The target was a thioredoxin family protein from Gracilibacillus.

Target sequence: MEELKEKTWNILNGEKAIIFIYTPFCATCQLAEKMIHIIEQENQSRVIYQMNASFYPDFMADNKIESVPALVFWDGARVQDKIYAMESVTKLFNIIGEWEQKWSISQ

Starting nanobody, numbered sequentially along its chain: QVQLVESGGALVQPGGSLRLSCAASGFTVSRFAARWYRQAPGKEREWVAGMNSSGKYISYEDSVKGRFTISRDDARNTVYLQMNSLKPEDTAVYYCNVFDMRQYWGQGTQVTVSS

Predicted structure:
């Protein structure tokens, strides 16, 4: 996953993205990260960003992201959809696939 | 097929200029955010410049800001990197990248800045 930085956030204005939200030393975040890594290896053209929630308190509050880990869909202006239940690789893969299809330019 | 092809890499003296091109085929490049990366020998690939799909938001890595300009020609389906005031530390393979939840890479073009 690519870590979000100030300059990456600037380019995401008007762009769709999938973002994994975590904090350091979070055991459930570490498990979710491993699941997302498996999904990335399945298709290396897939881009999933990661964001340390500790550096972005306003983003968390503005988008009502109430816990970590979270996986969110950024529509270019706001978080459009979010999940907190990182249950399995299969469920995460299906949700990511649904977001990619629903929000793809080439529908 | 989706394809990106970089060109314009060359050997150039310090202080010189180059224009890199990234020609897209199989898709409309302006529907994606565009990025330039570079990789020097023995180093990790680093982000250099980016532009969102509308072209409204543009950002540069600090060491190239004011010297490099990303742009796009929608009629030619091509992304550019204008590189001015080139320095030896700019020596790298330059890669074009586009993304919209998925990403595509070009093959790279070599830029060498040497006396």
């Amino acid at each position: 996953m690519e870590e979000l930085k100030e300059k990456t956030w600037n380019i995401l204005n008007g762009e769709k993205a999938i973002i994994f939200i975590y904090t350091p030393f979070c055991a459930t975040c570490q498990l979710a990260e491993k699941m997302i890594h498996i999904i990335e290896q399945e298709n290396q053209s897939r881009v999933i960003y990661q964001m340390n929630a500790s550096f972005y308190p306003d983003f968390m509050a503005d988008n009502k992201i109430e816990s970590v880990p979270a996986l969110v869909f950024w529509d270019g202006a706001r978080v459009q959809d979010k999940i907190y239940a990182m249950e399995s690789v299969t469920k995460l893969f299906n949700i990511i696939g649904e977001w990619e299809q629903k929000w793809s330019i080439s529908q | 097929q989706v394809q990106l092809v970089e060109s314009g890499g060359a050997l150039v003296q310090p202080g010189g200029s180059l224009r890199l091109s990234c020609a897209a085929s199989g898709f409309t490049v302006s529907r994606f955010a565009a990025r330039w990366y570079r990789q020097a020998p023995g180093k990790e690939r680093e982000w250099v410049a980016g532009m969102n799909s509308s072209g409204k938001y543009i950002s540069y890595e600090d060491s190239v800001k004011g010297r490099f300009t990303i742009s796009r020609d929608d009629a030619r389906n091509t992304v550019y990197l204008q590189m001015n005031s080139l320095k030896p530390e700019d020596t790298a393979v330059y890669y074009c990248n586009v993304f919209d939840m998925r990403q595509y890479w070009g093959q790279g073009t070599q830029v060498t800045v040497s006396s």

All structures and binding effects described here were computed, not measured.

## Variant 1: S59R

The edit S59R, in CDR2, was computed to be unfavorable. The binder's Ser59 had rested against Lys7 and Ile11 on a target helix, whereas the arginine variant yielded no reliable model of the complex. A long, positive side chain may have been both crowded there and repelled by Lys7.

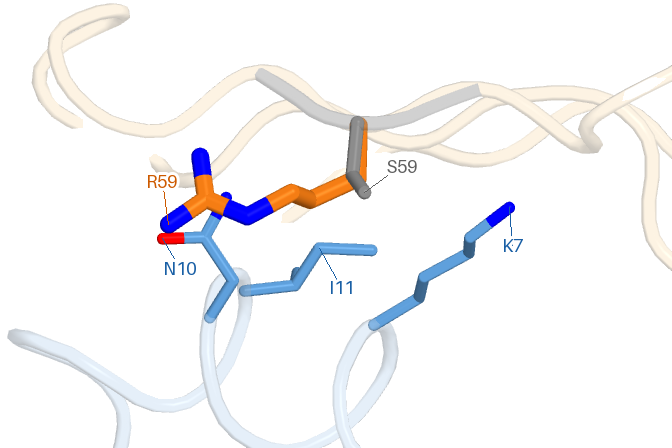
S59R laid onto the earlier pose near Lys7, Asn10 and Ile11, with the old side chain gray, the new one orange and target residues blue. Here and below, any dashes link polar atoms that lie close in one sampled model; the text counts only contacts that most of the models share.

## Variant 2: S59K

Lysine at the same position, S59K, also came out as unfavorable. Again, serine's contacts with the target's Lys7 and Ile11 gave way to an uncertain binding mode. Together, the two variants suggested that this spot tolerated long cations poorly, though they did not separate size from charge.

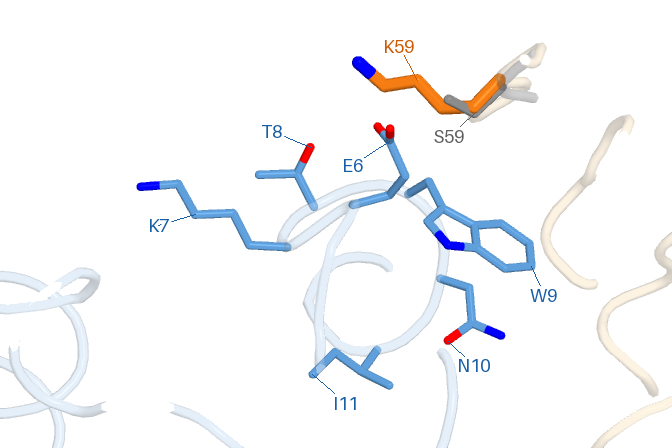
S59K beside the target stretch from Glu6 to Ile11.

## Variant 3: R35G

In CDR1, R35G was computed to be unfavorable. Arg35 had formed a salt bridge with the target's Glu2 and a hydrogen bond to its Tyr49. Glycine could supply neither, which may explain why the variant could not be placed reliably.

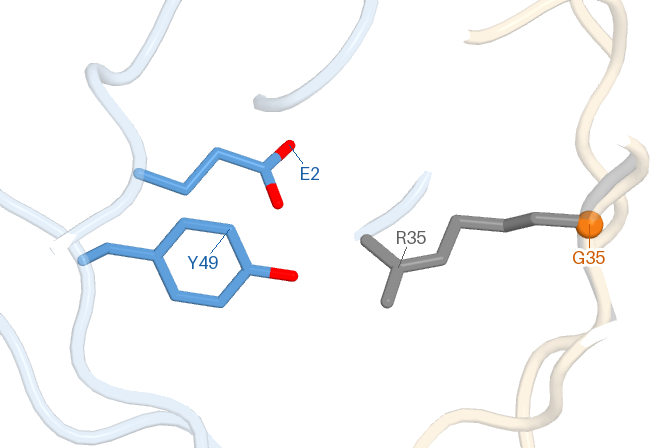
R35G laid onto the earlier pose, with target residues Glu2 and Tyr49.

## Variant 4: Y57W

The calculation found Y57W, in CDR2, unfavorable. Tyr57 had lain against the target's Asn10 and Asn13, but with tryptophan the binder's position became uncertain. The larger double ring was perhaps a poor fit for that surface.

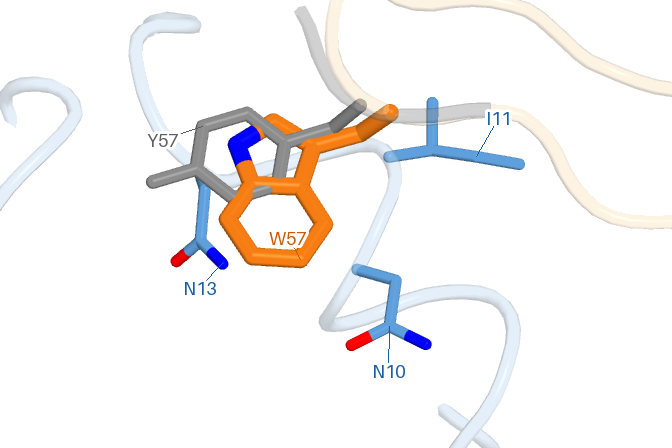
Y57W near the target's Asn10, Ile11 and Asn13.

## Variant 5: R102I

R102I, in CDR3, was computed to be favorable and was carried into the parent sequence. Arg102 had hydrogen-bonded to the target's Ser45 and formed a salt bridge with Glu100, but it also sat near the like-charged Arg46. Ile102 instead nestled against Ser45 and Arg46.

Nearby, the binder's Met101 gained contact with the target's Ser104, Asp100 no longer lay close to the target's negative Glu15, and Phe99 lost contact with Tyr49. Relief of charge repulsion, along with the new packing, plausibly outweighed the lost polar bonds.

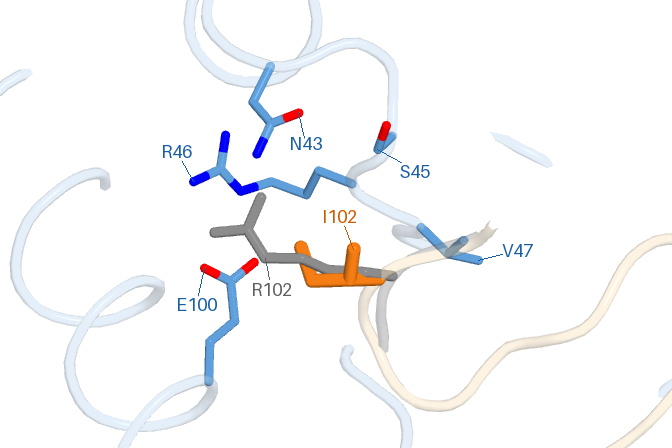
R102I with target residues Asn43, Ser45, Arg46, Val47 and Glu100.

## Variant 6: A33I

For A33I, in CDR1, the computed effect was unfavorable. Ala33 had touched the target's Glu15, and the isoleucine variant gave no trustworthy arrangement. There may have been too little room for a larger, branched side chain in this parent sequence.

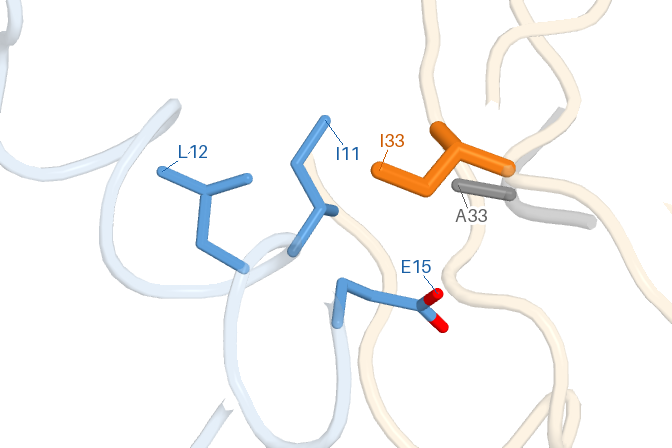
A33I near the target's Ile11, Leu12 and Glu15.

## Variant 7: M101R

The CDR3 edit M101R was computed to be strongly unfavorable. Met101 had occupied a pocket formed by the target's Lys16, Ala17, Ile18, Phe73, Trp99, Glu100, Trp103 and Ser104, while its backbone hydrogen-bonded with that of Val47. No dependable complex emerged with arginine. Burying a charge among so many nonpolar groups was probably costly, even with Glu100 nearby.

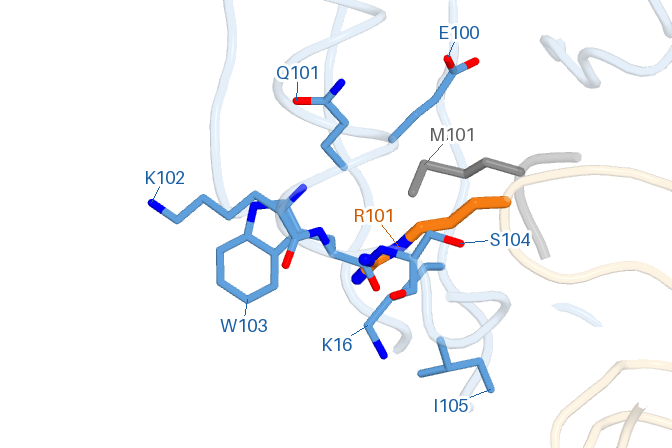
M101R laid onto the earlier pose, with the target's Lys16 and the stretch from Glu100 to Ile105.

## Variant 8: F99Y

F99Y, also in CDR3, was computed to be about neutral, so the parent sequence stood. Phe99 had leaned on the target's Ile11 and Leu12. Tyr99 instead met Val47 and Tyr49 and hydrogen-bonded to the backbone of Lys16. Meanwhile, the binder's Met101 lost contact with Ala17 and Trp99, and its Ile102 with Arg46. The gains and losses apparently cancelled.

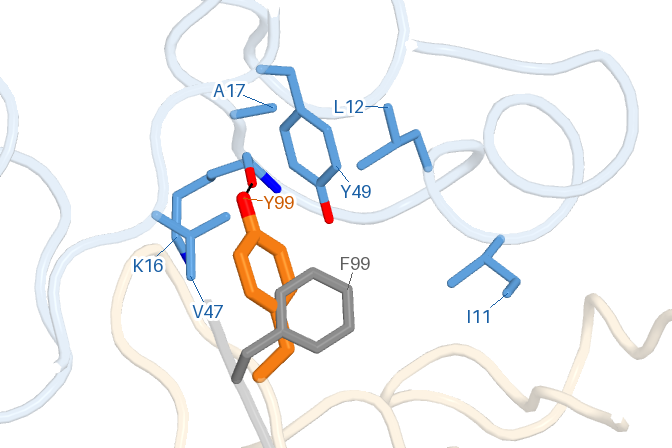
F99Y among target residues Ile11, Leu12, Lys16, Ala17, Val47 and Tyr49.

## Variant 9: N52D

A strongly unfavorable result was computed for N52D in CDR2. Asn52 had sat against the target's Ile11 and Glu15 and hydrogen-bonded to the backbone of Asn13. With aspartate, the binding mode was unresolved. Although similar in shape, aspartate lacks the amide's hydrogen-bond donor and would put a negative charge beside Glu15, and either could have mattered.

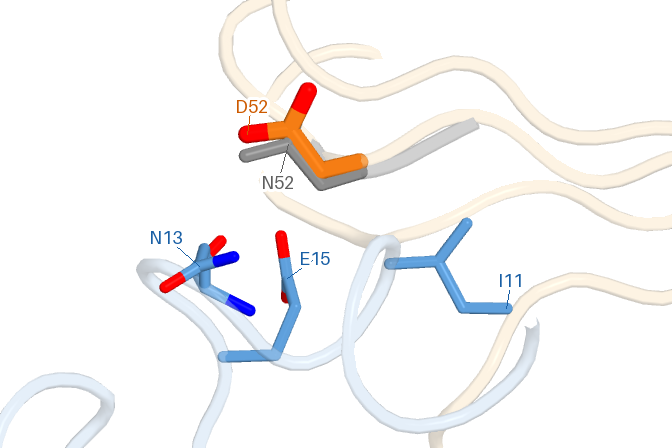
N52D laid onto the earlier pose, with the target's Ile11, Asn13 and Glu15.

## Variant 10: F99V

F99V was computed to be strongly favorable and joined R102I in the parent sequence. Where Phe99 had contacted the target's Ile11 and Leu12, Val99 touched Val47, and the binder's Ser59 gained contact with Ile11. These modest changes did not fully explain so large an effect. Since tyrosine had brought no benefit, one possibility was that removing a bulky ring let the surfaces settle together.

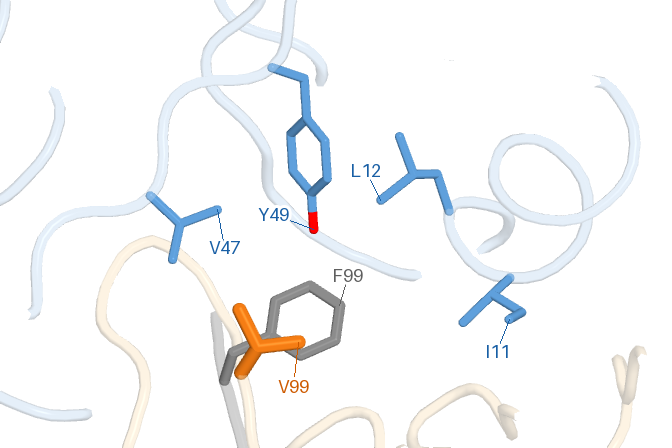
F99V with target residues Ile11, Leu12, Val47 and Tyr49.

## Variant 11: Y57Q

Back in CDR2, Y57Q proved strongly unfavorable in the calculation. Gln57 still touched the target's Asn10 and Asn13, as tyrosine had. However, the binder's Ile58 lost its backbone hydrogen bond to Asn10, Ser59 parted from Lys7, and Met101 parted from Ser104. A rigid ring of the right size may have steadied neighboring contacts in a way that flexible glutamine could not.

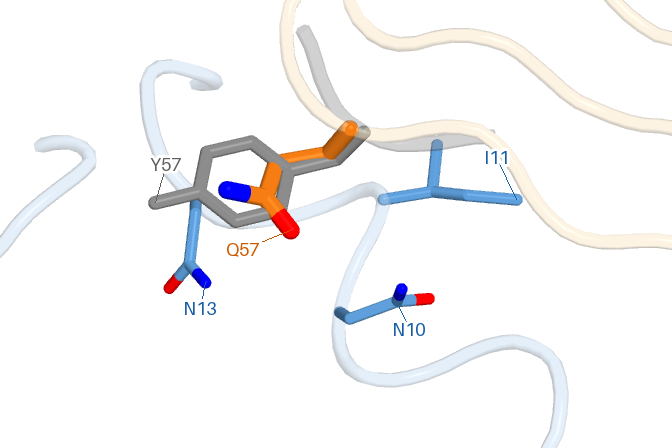
Y57Q beside the target's Asn10, Ile11 and Asn13.

## Variant 12: S53D

The CDR2 edit S53D was computed to be unfavorable. Ser53 had hydrogen-bonded to the target's Glu15 through both backbone and side chain. The variant adopted a different pose, in which Asp53 touched Ala77 and formed a salt bridge with Arg78. Repulsion from Glu15 may have disfavored the original arrangement, and the new salt bridge did not appear to compensate.

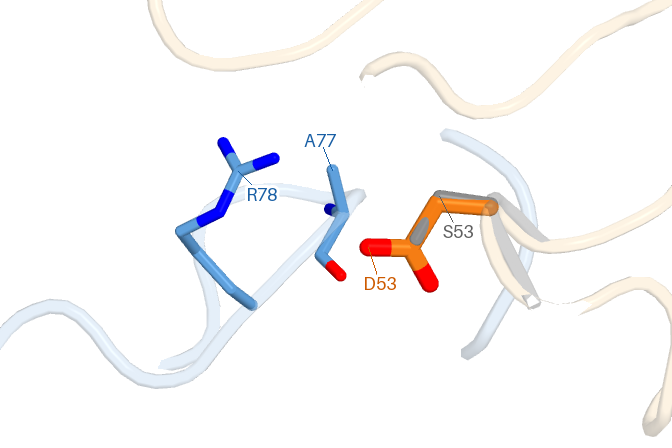
S53D with the old binder laid onto the new pose, near the target's Ala77 and Arg78.

## Variant 13: A33I

Applied to the parent sequence that now contained Val99, A33I was computed to be favorable and was retained. Ala33 had reached only the target's Glu15, while Ile33 contacted both Glu15 and Ile11.

F99V was the only difference between this variant and the earlier A33I variant. Because Phe99 had also contacted Ile11, its replacement probably freed space for isoleucine. An edit's value could therefore depend on a residue in another loop.

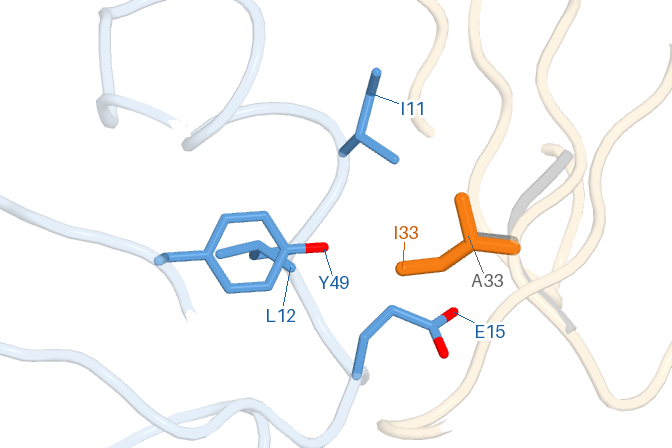
A33I with target residues Ile11, Leu12, Glu15 and Tyr49.

## Variant 14: I102P

In CDR3, I102P was computed to be strongly unfavorable. Pro102 kept isoleucine's contact with the target's Ser45 but not with Arg46, and the adjacent Met101 lost its backbone hydrogen bond with Val47. Proline restricts both its own backbone and that of the preceding residue, so it likely distorted this pairing.

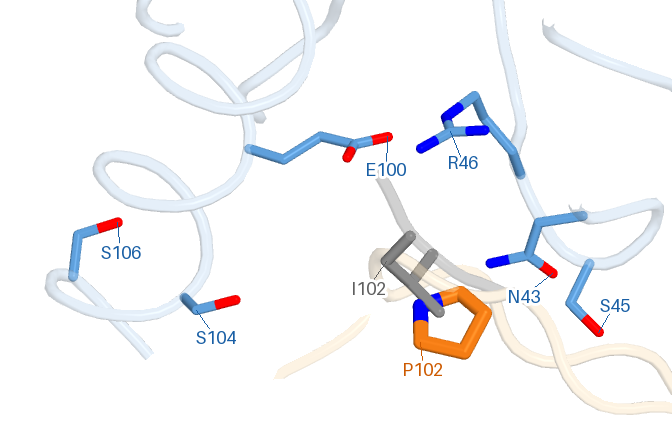
I102P with the target's Asn43, Ser45, Arg46, Glu100, Ser104 and Ser106.

## Variant 15: F32H

The CDR1 edit F32H made little computed difference and was not adopted. Phe32 had touched Ile105 and Ser106 near the target's C-terminus, whereas His32 made no persistent target contact. That packing seemed to contribute little.

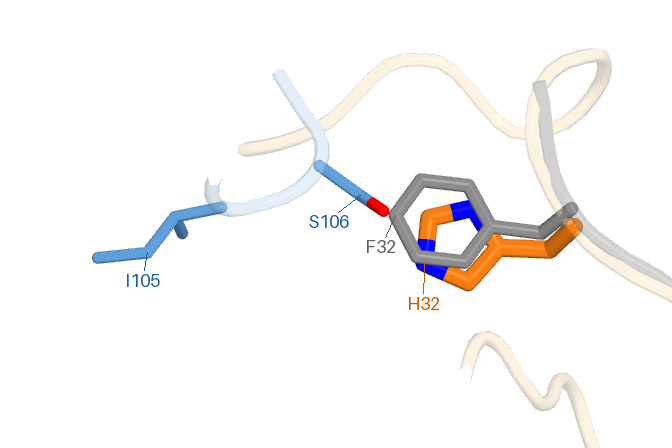
F32H near the target's Ile105 and Ser106.

## Variant 16: Y57F

Y57F was computed to be essentially neutral, leaving the parent sequence unchanged. Phe57 lay against the target's Asn10 and Asn13 just as tyrosine had. Taken with the tryptophan and glutamine variants, this suggested that the single aromatic ring mattered and the hydroxyl was dispensable.

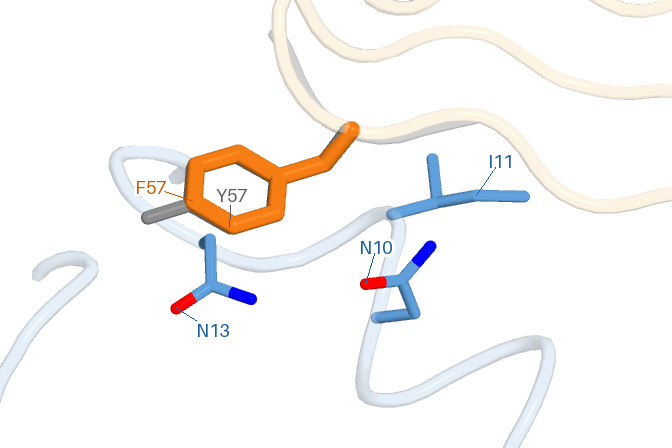
Y57F beside the target's Asn10, Ile11 and Asn13.

## What the predictions favored

The best design combined A33I, F99V and R102I. It had a confidently modelled interface and was computed to be far more favorable than the starting nanobody.

Final sequence: QVQLVESGGALVQPGGSLRLSCAASGFTVSRFIARWYRQAPGKEREWVAGMNSSGKYISYEDSVKGRFTISRDDARNTVYLQMNSLKPEDTAVYYCNVVDMIQYWGQGTQVTVSS

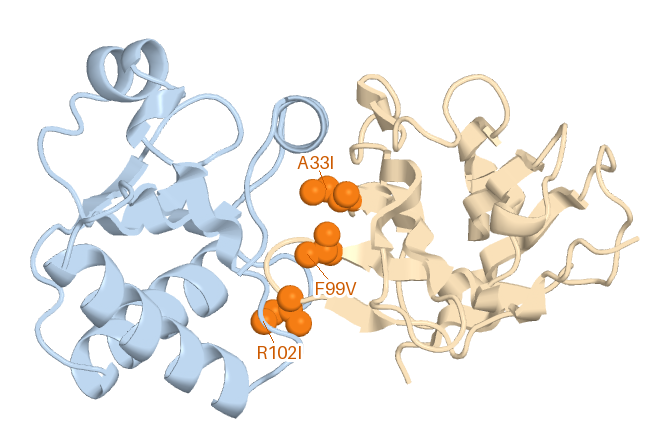
The final complex, with the target pale blue, the binder pale orange and the side chains that differ from the start as orange spheres.

In CDR3, the predictions favored nonpolar Met101 in the pocket lined by the target's Ile18, Phe73 and Trp103, and uncharged Ile102 beside its Arg46. The backbones of the binder's Met101 and Gln103 paired with the target's Val47 and Ser45. Compact Val99 was preferred to an aromatic residue, and with it in place, Ile33 was favored against the target's Ile11.

In CDR2, the models favored neutral hydrogen-bonding residues, Asn52 and Ser53, near the target's Glu15, a single aromatic ring at position 57, and small Ser59 against the helix. Arg35 supplied a charge partner for the target's Glu2. The framework residues Trp47, Tyr60 and Asp62 also contacted the helix at Lys7, but were never varied.

The predictions argued against placing like charges beside the target's Lys7, Glu15 or Arg46, and against burying a charge at binder position 101. They also disfavored proline at 102, glycine at 35, tryptophan or glutamine at 57, and isoleucine at 33 while phenylalanine remained at 99.